# Reading an antibody interface on TcpC, one design at a time

The target is the conjugative transposon protein TcpC from Actinomyces.

Target sequence: MCGLAAGDQQVPVQAPVGDITTIAPGVGVPVVDGAGPGIRTGISRCFAHSPTGAVVASANWMKWFSSQQRLPEVITTLMAEGEDRDRLARQVDDGWDGSTTSPVGIKGFKVDVRSSDEVVVTLAVRTGRSSDEGLVSWPVLLRWENGDWKVVAPASNAWGQEPVASVAAGGFTEWNI

Starting antibody Fv, heavy chain (HC) and light chain (LC), each numbered sequentially: VH: EVQLVESGGGLVQPGGSLRLSCAASGLTLSDYNMRWVRQAPGKGLEWVSLITKKGRTFYADSVKGRFIISRHNSKNILYLQMNSLRAEDTAVYFCARELWLDEYDVWGQGTAVTVSA VL: DIQLTQSPSFLSASVGDRVTITCRASQGSISFLAWYQQKPGRAPKLLIYATSILESGVPSRFSGSGSGTVFTLTISSLQPEDFATYYCQQGWGKTLTFGQGTKLEIK

Folding the sequences together gives this model.
């Protein structure tokens, strides 16, 4: 238990206030006072039990996952237990060569609260070196598990990304990180 | 403008050696994972070697022990030393920049290698 | 290891046709699928990355879809410049692989 208070339970209507902090070489994550991450050594973790905490958790996961830094640890630390996570962990164990990449840019988010313990944060993600033409909608399902927000791996690696024309056209709350 | 230009291909006898070069402009090679990919005449694409931005090297089983990928950071040149060449190494060799999500957005034009007795 | 099998390997079509090329993976993967176009004597050109996102400058008649182990590239109205060989690509590090290619020729 990391001890962060749950805080405000409202769905955020604007970008959380916080900066990108470099927590490991090649890994910059959003740090939002009161929302997390409360633990910044190793894989960043410990988020508030709230919709804002889920937003920050999803962004932290996206930065780690897209950087491919310490990928086995990212999966075991930030992802919810289950068969789909274990399948993903095995694929990484079998195939990942330790190579890393630049993390994707995040341009916005949307929140769908299913329950106090289950939130979908859809991130607007820029991939590659292209500016506006690489914008992707990426739904991230989070479950509150073992005292933290955890990303739920999709069945059959079906993440559900779709192209979007812009942050505005996709209905996202703008967040440039 | 980002460009990759391969050179060093040619005709060589089985058992011979060649060193391919890939000169980069508009990008710093050490910021990216870089690959050599080859294509035999009339065949598909096959990856050959990878050097990560941290300098770790990886090889396809078919070339492991015979080929050496390296780079010269200050010259911004990627190399592929090919030794103990075989007829099945006959191909056009491309260098390519790897990005996130397993994409190769920048390719050179290729350099042809023919291994023939 | 993941193996990618494209179907068909060869396709003859007319300008204006809708064509679909399928890429099947031997197992699901964490990595995303990319599609490349290659004309004779030229380097491959990235068309689609992250399964469905068009690379900058790629015409909107191209589209990609799929999930799990089955992926498709569709050209909604074939143009003369689209006659080429198309490759799917997936995997990462030592497991990176390309499909065997689909050659698209004018009927």
């Amino acid at each position: 238990m990391c001890g962060l208070a749950a805080g405000d339970q409202q769905v955020p209507v604007q970008a959380p206030v916080g900066d990108i902090t470099t927590i490991a070489p090649g890994v910059g994550v959003p740090v939002v006072d009161g929302a997390g991450p409360g633990i910044r050594t190793g894989i960043s973790r410990c988020f508030a039990h709230s919709p804002t905490g889920a937003v920050v958790a999803s962004a932290n996961w996206m930065k780690w996952f897209s950087s491919q830094q310490r990928l086995p640890e990212v999966i075991t630390t930030l992802m919810a237990e289950g068969e789909d996570r274990d399948r993903l962990a095995r694929q990484v164990d079998d195939g990942w060569d330790g190579s890393t990449t630049s993390p994707v840019g995040i341009k916005g988010f949307k929140v769908d609260v299913r329950s106090s313990d289950e939130v979908v944060v859809t991130l607007a993600v820029r991939t590659g070196r292209s500016s506006d033409e690489g914008l992707v909608s990426w739904p991230v399902l989070l479950r509150w598990e073992n005292g933290d927000w955890k990303v739920v791996a999709p069945a059959s690696n079906a993440w559900g990304q779709e192209p979007v024309a812009s942050v505005a056209a996709g209905g996202f709350t703008e967040w440039n990180i | 403008e980002v460009q990759l230009v391969e050179s060093g291909g040619g005709l060589v006898q089985p058992g011979g050696s060649l060193r391919l070069s890939c000169a980069a402009s508009g990008l710093t090679l050490s910021d990216y994972n870089m690959r050599w990919v080859r294509q035999a005449p009339g065949k598909g694409l096959e990856w050959v070697s990878l050097i990560t931005k941290k300098g770790r090297t990886f090889y396809a089983d078919s070339v492991k022990g015979r080929f050496i990928i390296s780079r010269h950071n200050s010259k911004n040149i990627l190399y592929l030393q090919m030794n103990s060449l075989r007829a099945e190494d006959t191909a056009v060799y491309f260098c390519a920049r790897e990005l996130w999500l397993d994409e190769y957005d920048v390719w050179g034009q290729g350099t042809a290698v023919t291994v023939s007795a | 290891d993941i193996q990618l099998t494209q179907s068909p390997s060869f396709l003859s079509a007319s300008v204006g046709d809708r064509v679909t090329i399928t890429c099947r993976a031997s197992q699901g993967s964490i990595s995303f699928l990319a599609w490349y176009q290659q004309k004779p004597g030229r380097a491959p050109k990235l068309l689609i990355y992250a399964t469905s996102i068009l690379e900058s400058g790629v015409p909107s008649r191209f589209s990609g879809s799929g999930s799990g182990t089955v992926f498709t590239l569709t050209i909604s109205s074939l143009q003369p410049e689209d006659f080429a060989t198309y490759y799917c690509q997936q995997g990462w590090g030592k497991t990176l692989t390309f499909g065997q290619g689909t050659k698209l020729e004018i009927k």

Nothing here has been measured in a laboratory: the structures are computed, and so is each effect, which is called from a structure prediction model's own score for the interface.

## 1. LC Y49T

The LC Y49T change hurts binding, by prediction, and the parent stays as it is. In the parent, Y49 sits in the light-chain framework and lightly touches target T127 and G134. With threonine there, the model no longer places the antibody reliably. Threonine is much smaller and has no aromatic ring, so it probably cannot cover the same surface.

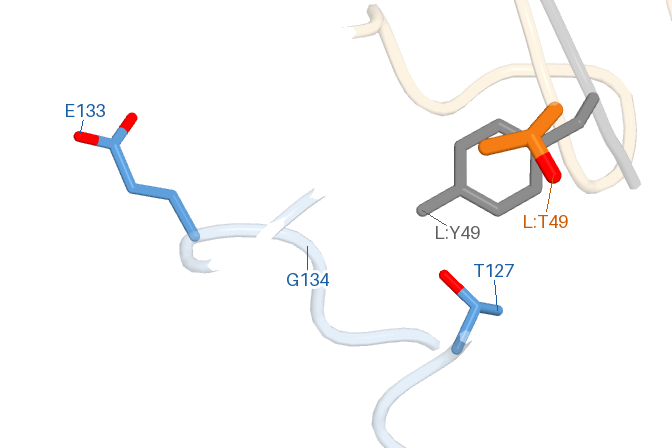
Close-up of LC Y49T near target T127, E133 and G134, with the old side chain in gray, the new one in orange and the target's residues in blue. Each close-up shows one of several predicted models, with close polar atoms joined by dashes; the text follows the consensus of the predictions, so the two can differ.

## 2. HC N33H with LC F32Y, W92V and G93T

Together, these four mutations seem to hurt predicted binding, so the parent is kept. In the parent, the HC N33 side chain hydrogen-bonds to the backbone of target T100. LC F32 rests on target W138, W159 and Q161, while LC W92 covers Q68, L71, V92 and W96. LC G93 only grazes G95 and D97. The variant has no dependable placement, so none of these contacts can be followed across. Losing the broad aromatic surface of W92 may contribute, but the four mutations cannot be separated.

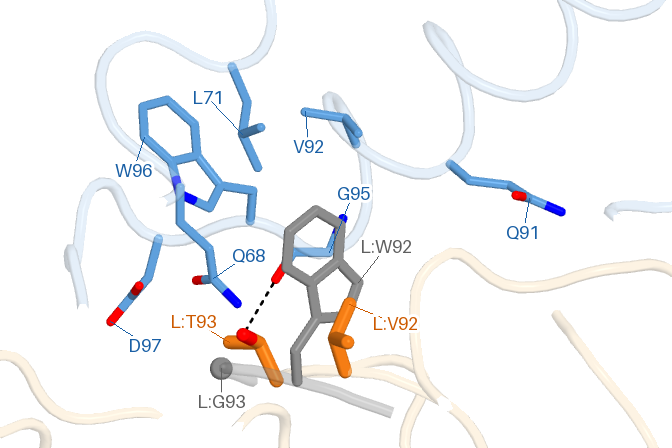
Close-up of LC W92V and G93T near target Q68, L71, V92, W96 and D97.

## 3. HC R97V

In the HC R97V variant, the predicted bond with the target is stronger than in the parent, and this design becomes the new parent. Residue 97 lies in CDR-H3 and has no lasting target contact before or after. The changes appear nearby: HC T52 now packs against target D97 instead of S99, and the HC K53 side chain gains a hydrogen bond to the backbone of T100. At target G95, LC K94 takes over from LC T95. These shifts accompany the gain, but the contacts do not show how losing the arginine causes it.

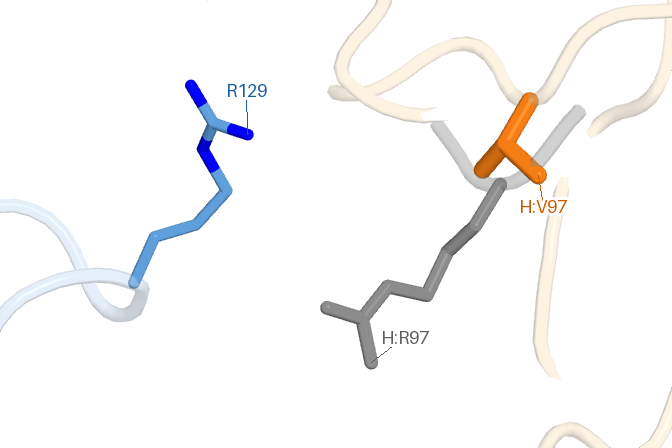
Close-up of HC R97V near target R129.

## 4. LC I30G and Y49A

In simulations of the complex, the variant with LC I30G and Y49A binds far less favorably than the parent, which remains in place. I30, in CDR-L1, packs against target F65 and L88, and its backbone hydrogen-bonds to Q91. Y49 now packs against T127. The model finds no trustworthy position for the variant. Glycine and alanine offer very little side chain to fill these contacts, a likely reason for the loss, though the pair leaves each share unknown.

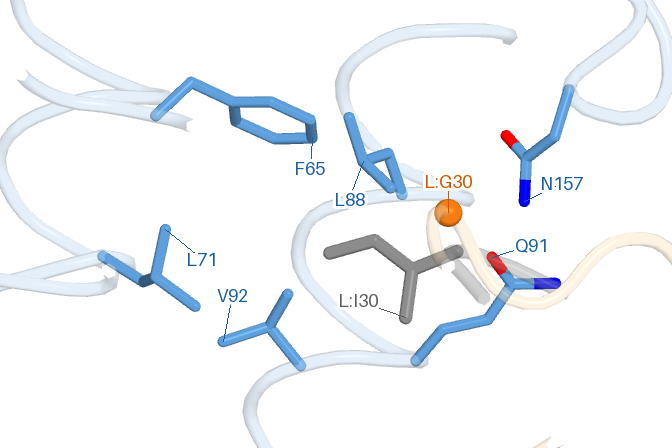
Close-up of LC I30G near target F65, L71, L88 and Q91.

## 5. LC F32Q and W92I

What happens to predicted binding with LC F32Q and W92I is that it goes down sharply, and the parent is unchanged. F32 lies against target W138 and Q161. W92 hydrogen-bonds to Q68 and packs against Q68, L71, V92, G95 and W96. Once both are replaced, the pose becomes unreliable. Both mutations remove an aromatic ring from a surface that includes target tryptophans, which plausibly weakens the fit. Which one matters more stays open.

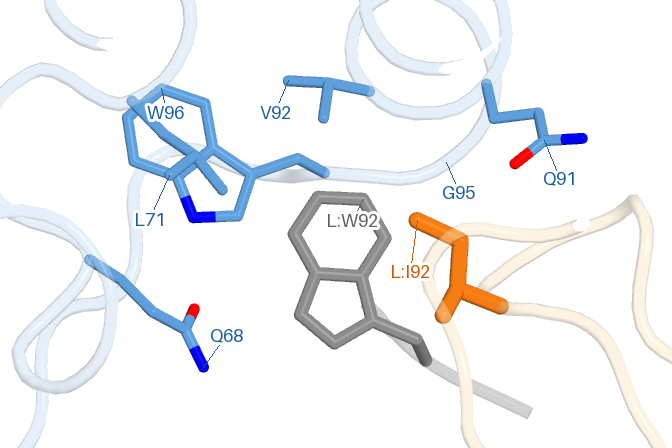
Close-up of LC W92I near target Q68, L71, V92, G95 and W96.

## 6. HC K53S and E103D

The paired HC K53S and E103D change is predicted to hurt binding badly, so the parent carries on. The K53 side chain, in CDR-H2, hydrogen-bonds to the backbone of target T100. E103, in CDR-H3, packs against R129 and forms a salt bridge with it. The variant's placement is too uncertain to show what replaces them. Both new side chains are shorter, and aspartate keeps the negative charge, so reach may be the problem. The test does not tell the two apart.

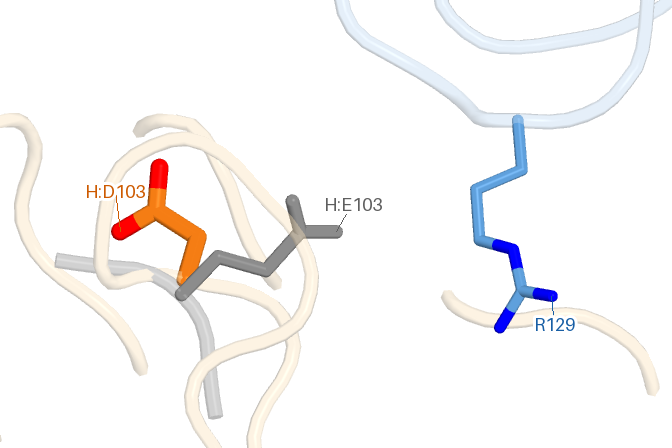
Close-up of HC E103D near target R129.

## 7. HC W100H, L101Q and D105E with LC E55D

As a set, these mutations seem to hurt predicted binding, and by a large margin; the parent stays. HC W100 packs against target T101, and its side chain hydrogen-bonds to the backbone of S66. HC L101 brushes V104 and T127. HC D105 and LC E55 both form salt bridges with R129. No confident arrangement emerges for the variant. The acidic swaps preserve charge but alter length, while histidine is smaller than tryptophan. Any of these could matter, and the contacts cannot assign the loss.

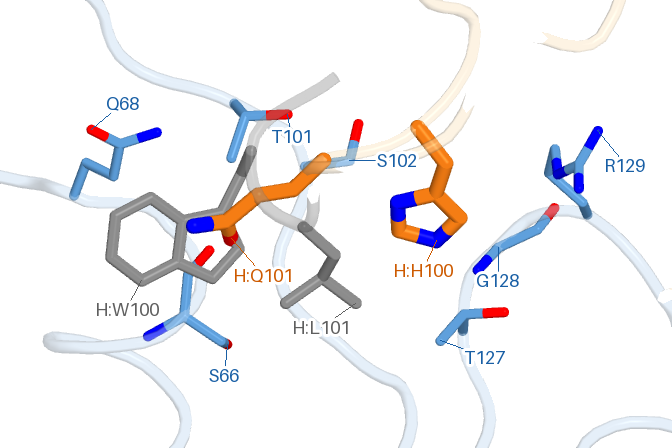
Close-up of HC W100H and L101Q, with the variant laid onto the earlier design's pose, near target S66, T101, S102 and T127.

## 8. LC T95Y

In the LC T95Y variant, the predicted bond with the target is far weaker than in the parent, which is retained. T95, in CDR-L3, has no lasting target contact in the parent, so no important bond is being removed. Yet the model cannot settle the tyrosine version on the target. Tyrosine is much larger than threonine, and the likely trouble is its added bulk. This mutation stands alone, so the predicted loss belongs to it.

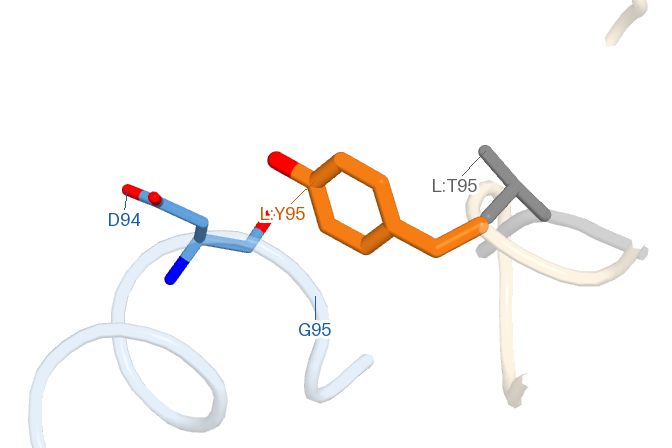
Close-up of LC T95Y, with the variant laid onto the earlier design's pose, near target D94 and G95.

## 9. HC D105I and LC G28L

In simulations of the complex, the variant with HC D105I and LC G28L binds far less favorably than the parent, which is kept. D105 packs against target R129 and forms a salt bridge with it. G28, in CDR-L1, hydrogen-bonds to Q91 through its backbone. The variant yields no pose worth trusting. Isoleucine has no charge to pair with arginine, which probably costs something, but leucine's extra bulk at position 28 arrives at the same time.

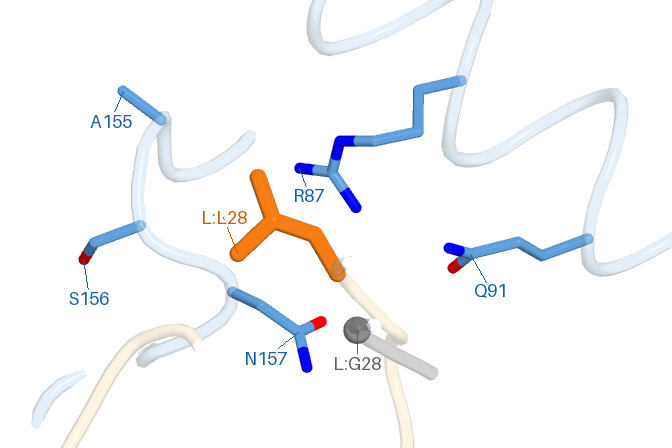
Close-up of LC G28L near target R87, Q91, S156 and N157.

## 10. HC L101Y and D102Y with LC T51N and W92F

What happens to predicted binding with these four mutations is that it goes up, and the combination becomes the parent. LC F92 still packs against target G95 and W96, but gives up W92's hydrogen bond to Q68 and its packing on Q68, L71 and V92. HC Y101 lightly touches S66, S102 and V104, HC Y102 has no lasting contact, and LC N51 brushes Q161. Elsewhere, the LC S67 side chain gains a hydrogen bond to the backbone of G160, while HC R56 loses one to the backbone of D97. LC F32 no longer packs on Q161, nor LC K94 on G95. With contacts both won and lost, the gain has no clear explanation.

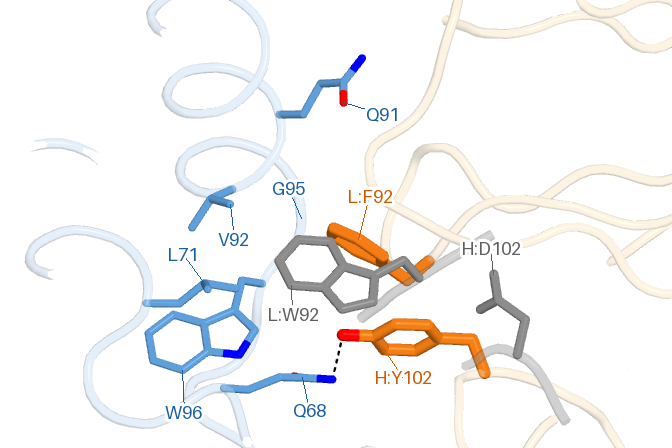
Close-up of LC W92F and HC D102Y near target Q68, L71, V92, G95 and W96.

## 11. HC Y101E and E103D with LC I53M and S56Y

Together, these mutations are predicted to hurt binding, and the parent is not replaced. HC E101 gives up the light touches on target S66, S102 and V104 for one on T100. HC D103, like E103 before it, only grazes R129. LC I53 packs against G134 and V136, whereas M53 merely brushes T127 and G134. LC Y56 loses a faint touch on E133. Swapping an aromatic side chain for a charged one at HC 101 may be part of the cost, but the group hides each contribution.

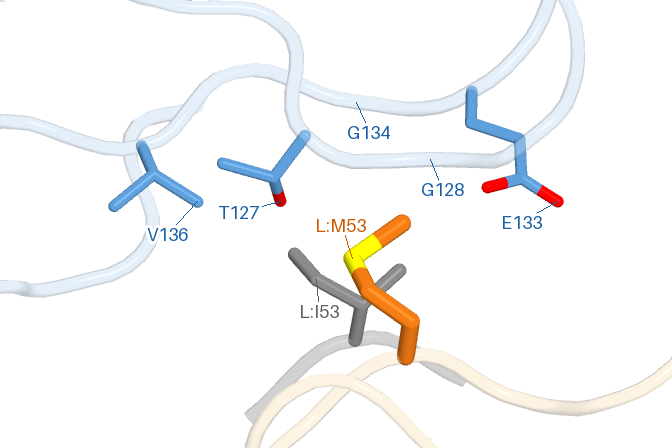
Close-up of LC I53M near target T127, G134 and V136.

## 12. HC T52I and L99G

The HC T52I and L99G pair seems to help predicted binding, and it becomes the new parent. I52 packs against target D97, just as T52 did, and residue 99 has no lasting contact either way. The gains lie with their neighbors: HC N33 hydrogen-bonds to S99, HC W100 packs against S102, and the HC Y101 side chain hydrogen-bonds to the backbone of T127. LC S67 loses its packing on A158, and LC K94 its packing on D94. Perhaps the much smaller glycine lets CDR-H3 settle better, but the pair does not isolate that effect.

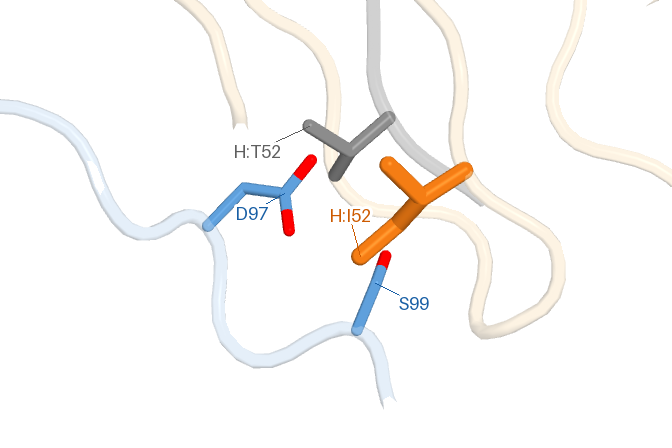
Close-up of HC T52I near target D97 and S99.

## 13. HC F58V and Y101T with LC S29N and F92L

In this four-mutation variant, the predicted bond with the target is far weaker than in the parent, which stands. HC V58 still packs against target D97, and the LC N29 backbone hydrogen-bonds to N157. HC T101, however, loses both the bond and the packing at T127. LC L92 keeps only W96, where F92 also covered L71, V92 and G95. The whole pose shifts: HC W100 trades S102 for V104, and HC E103 loses its salt bridge with R129. Losing two aromatic rings likely contributes, though their shares cannot be divided.

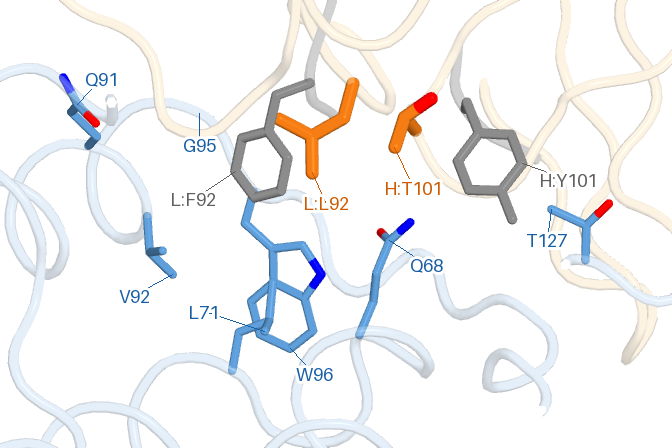
Close-up of LC F92L and HC Y101T near target L71, V92, G95, W96 and T127.

## 14. LC A50S and G93E

In simulations of the complex, the variant with LC A50S and G93E binds far less favorably than the parent, so the parent continues. A50 lightly touches target T127, and G93 skims G95, W96 and D97. The variant cannot be positioned with confidence. Glutamate brings a negative charge close to the negatively charged D97, so repulsion is a reasonable suspicion. A50S came along with it, and the test cannot clear that mutation.

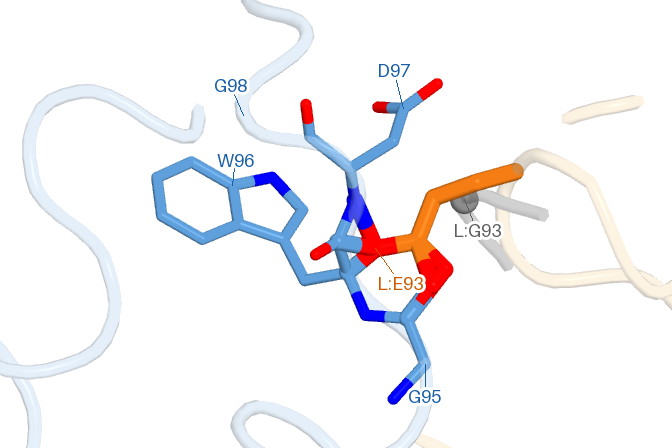
Close-up of LC G93E near target G95, W96 and D97.

## 15. HC Y101E

What happens to predicted binding with HC Y101E is that it drops steeply, and the parent is kept. Y101 packs against target T127, and its side chain hydrogen-bonds to that residue's backbone. E101 hydrogen-bonds to S102 instead. Other contacts vanish too: HC N33 to S99, HC Y102 to Q68, and the HC E103 salt bridge with R129. Glutamate lacks tyrosine's aromatic surface, which may be why one new bond does not compensate. Here the mutation is tested alone, so the predicted loss is its own.

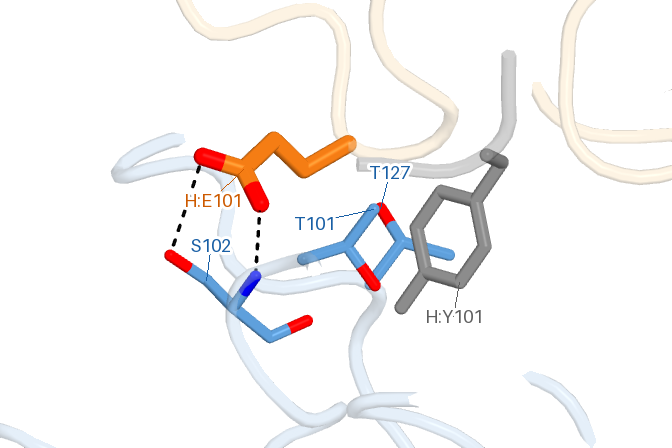
Close-up of HC Y101E, with the old binder laid onto the new pose, near target T101, S102 and T127.

## 16. LC F92E

The LC F92E change is predicted to hurt binding severely, leaving the parent in place. F92 packs against target L71, V92, G95 and W96. With glutamate, the model loses any firm placement. A charged side chain is poorly suited to this largely greasy patch, the probable reason for the drop. As a single mutation, it ties the predicted loss directly to position 92.

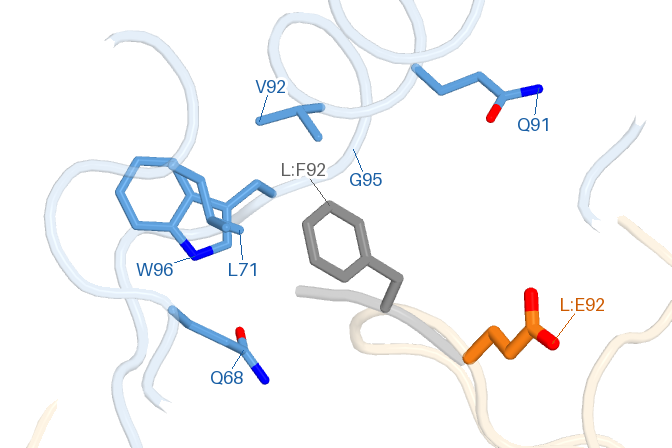
Close-up of LC F92E near target L71, V92, G95 and W96.

## 17. LC S31G and I53S

The LC S31G and I53S pair seems to help predicted binding, and it replaces the parent. Residue 31 has no lasting target contact before or after. At position 53, isoleucine packs against target G134, while serine hydrogen-bonds to T127. A small polar side chain may suit this spot beside a threonine, but S31G could also contribute.

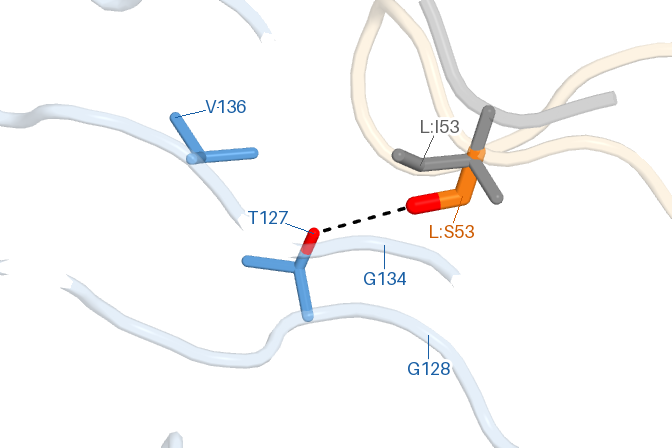
Close-up of LC I53S near target T127, G134 and V136.

## The final design

The last design is the best overall, and its predicted binding is far better than the start's. It carries HC T52I, R97V, L99G, L101Y and D102Y, and LC S31G, T51N, I53S and W92F.

Final antibody Fv, HC and LC: VH: EVQLVESGGGLVQPGGSLRLSCAASGLTLSDYNMRWVRQAPGKGLEWVSLIIKKGRTFYADSVKGRFIISRHNSKNILYLQMNSLRAEDTAVYFCAVEGWYYEYDVWGQGTAVTVSA VL: DIQLTQSPSFLSASVGDRVTITCRASQGSIGFLAWYQQKPGRAPKLLIYANSSLESGVPSRFSGSGSGTVFTLTISSLQPEDFATYYCQQGFGKTLTFGQGTKLEIK

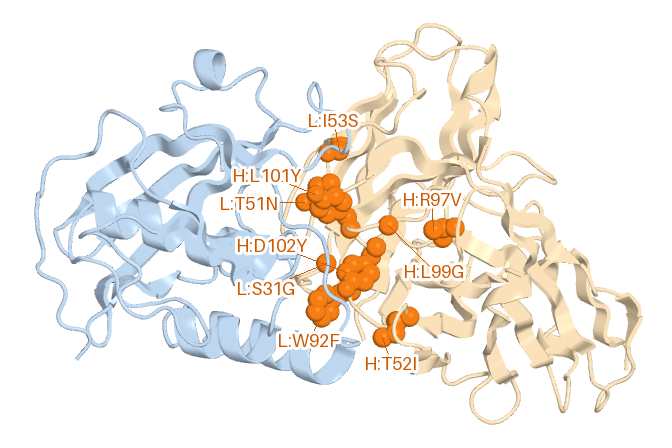
The whole final complex, with the target in pale blue, the binder in pale orange, and side chains that differ from the start as orange spheres.

## What this target wants from a binder

The predictions favor an aromatic side chain at LC 92, against target L71, V92, G95 and W96. Phenylalanine serves in the final design; glutamate fails alone, and valine, isoleucine and leucine all fail in company. HC 101 favors tyrosine, which meets T127: glutamate fails alone there, and threonine fails within a group. LC Y49 is also worth keeping, since threonine alone weakens predicted binding.

Target R129 calls for negative charge. HC E103, HC D105 and LC E55 all form salt bridges with it in the final model. Changes at these positions, even to the other acidic residue, appear only in losing combinations, so keeping them is prudent rather than proven.

On the light chain, I30 offers a greasy side chain to F65 and L88, and F32 an aromatic one to W138; their replacements fail only alongside other mutations. LC 53 appears to accept a small polar serine near T127, although that gain is shared with S31G.

The predictions also advise against bulk at LC 95, where tyrosine fails alone, and give a weaker warning against enlarging LC G28 or G93. Near target D97, extra negative charge looks risky; HC E98 already sits close to it and is an untested place to look for improvement. Finally, HC R97V shows that a residue without lasting target contact can still matter to the predicted result.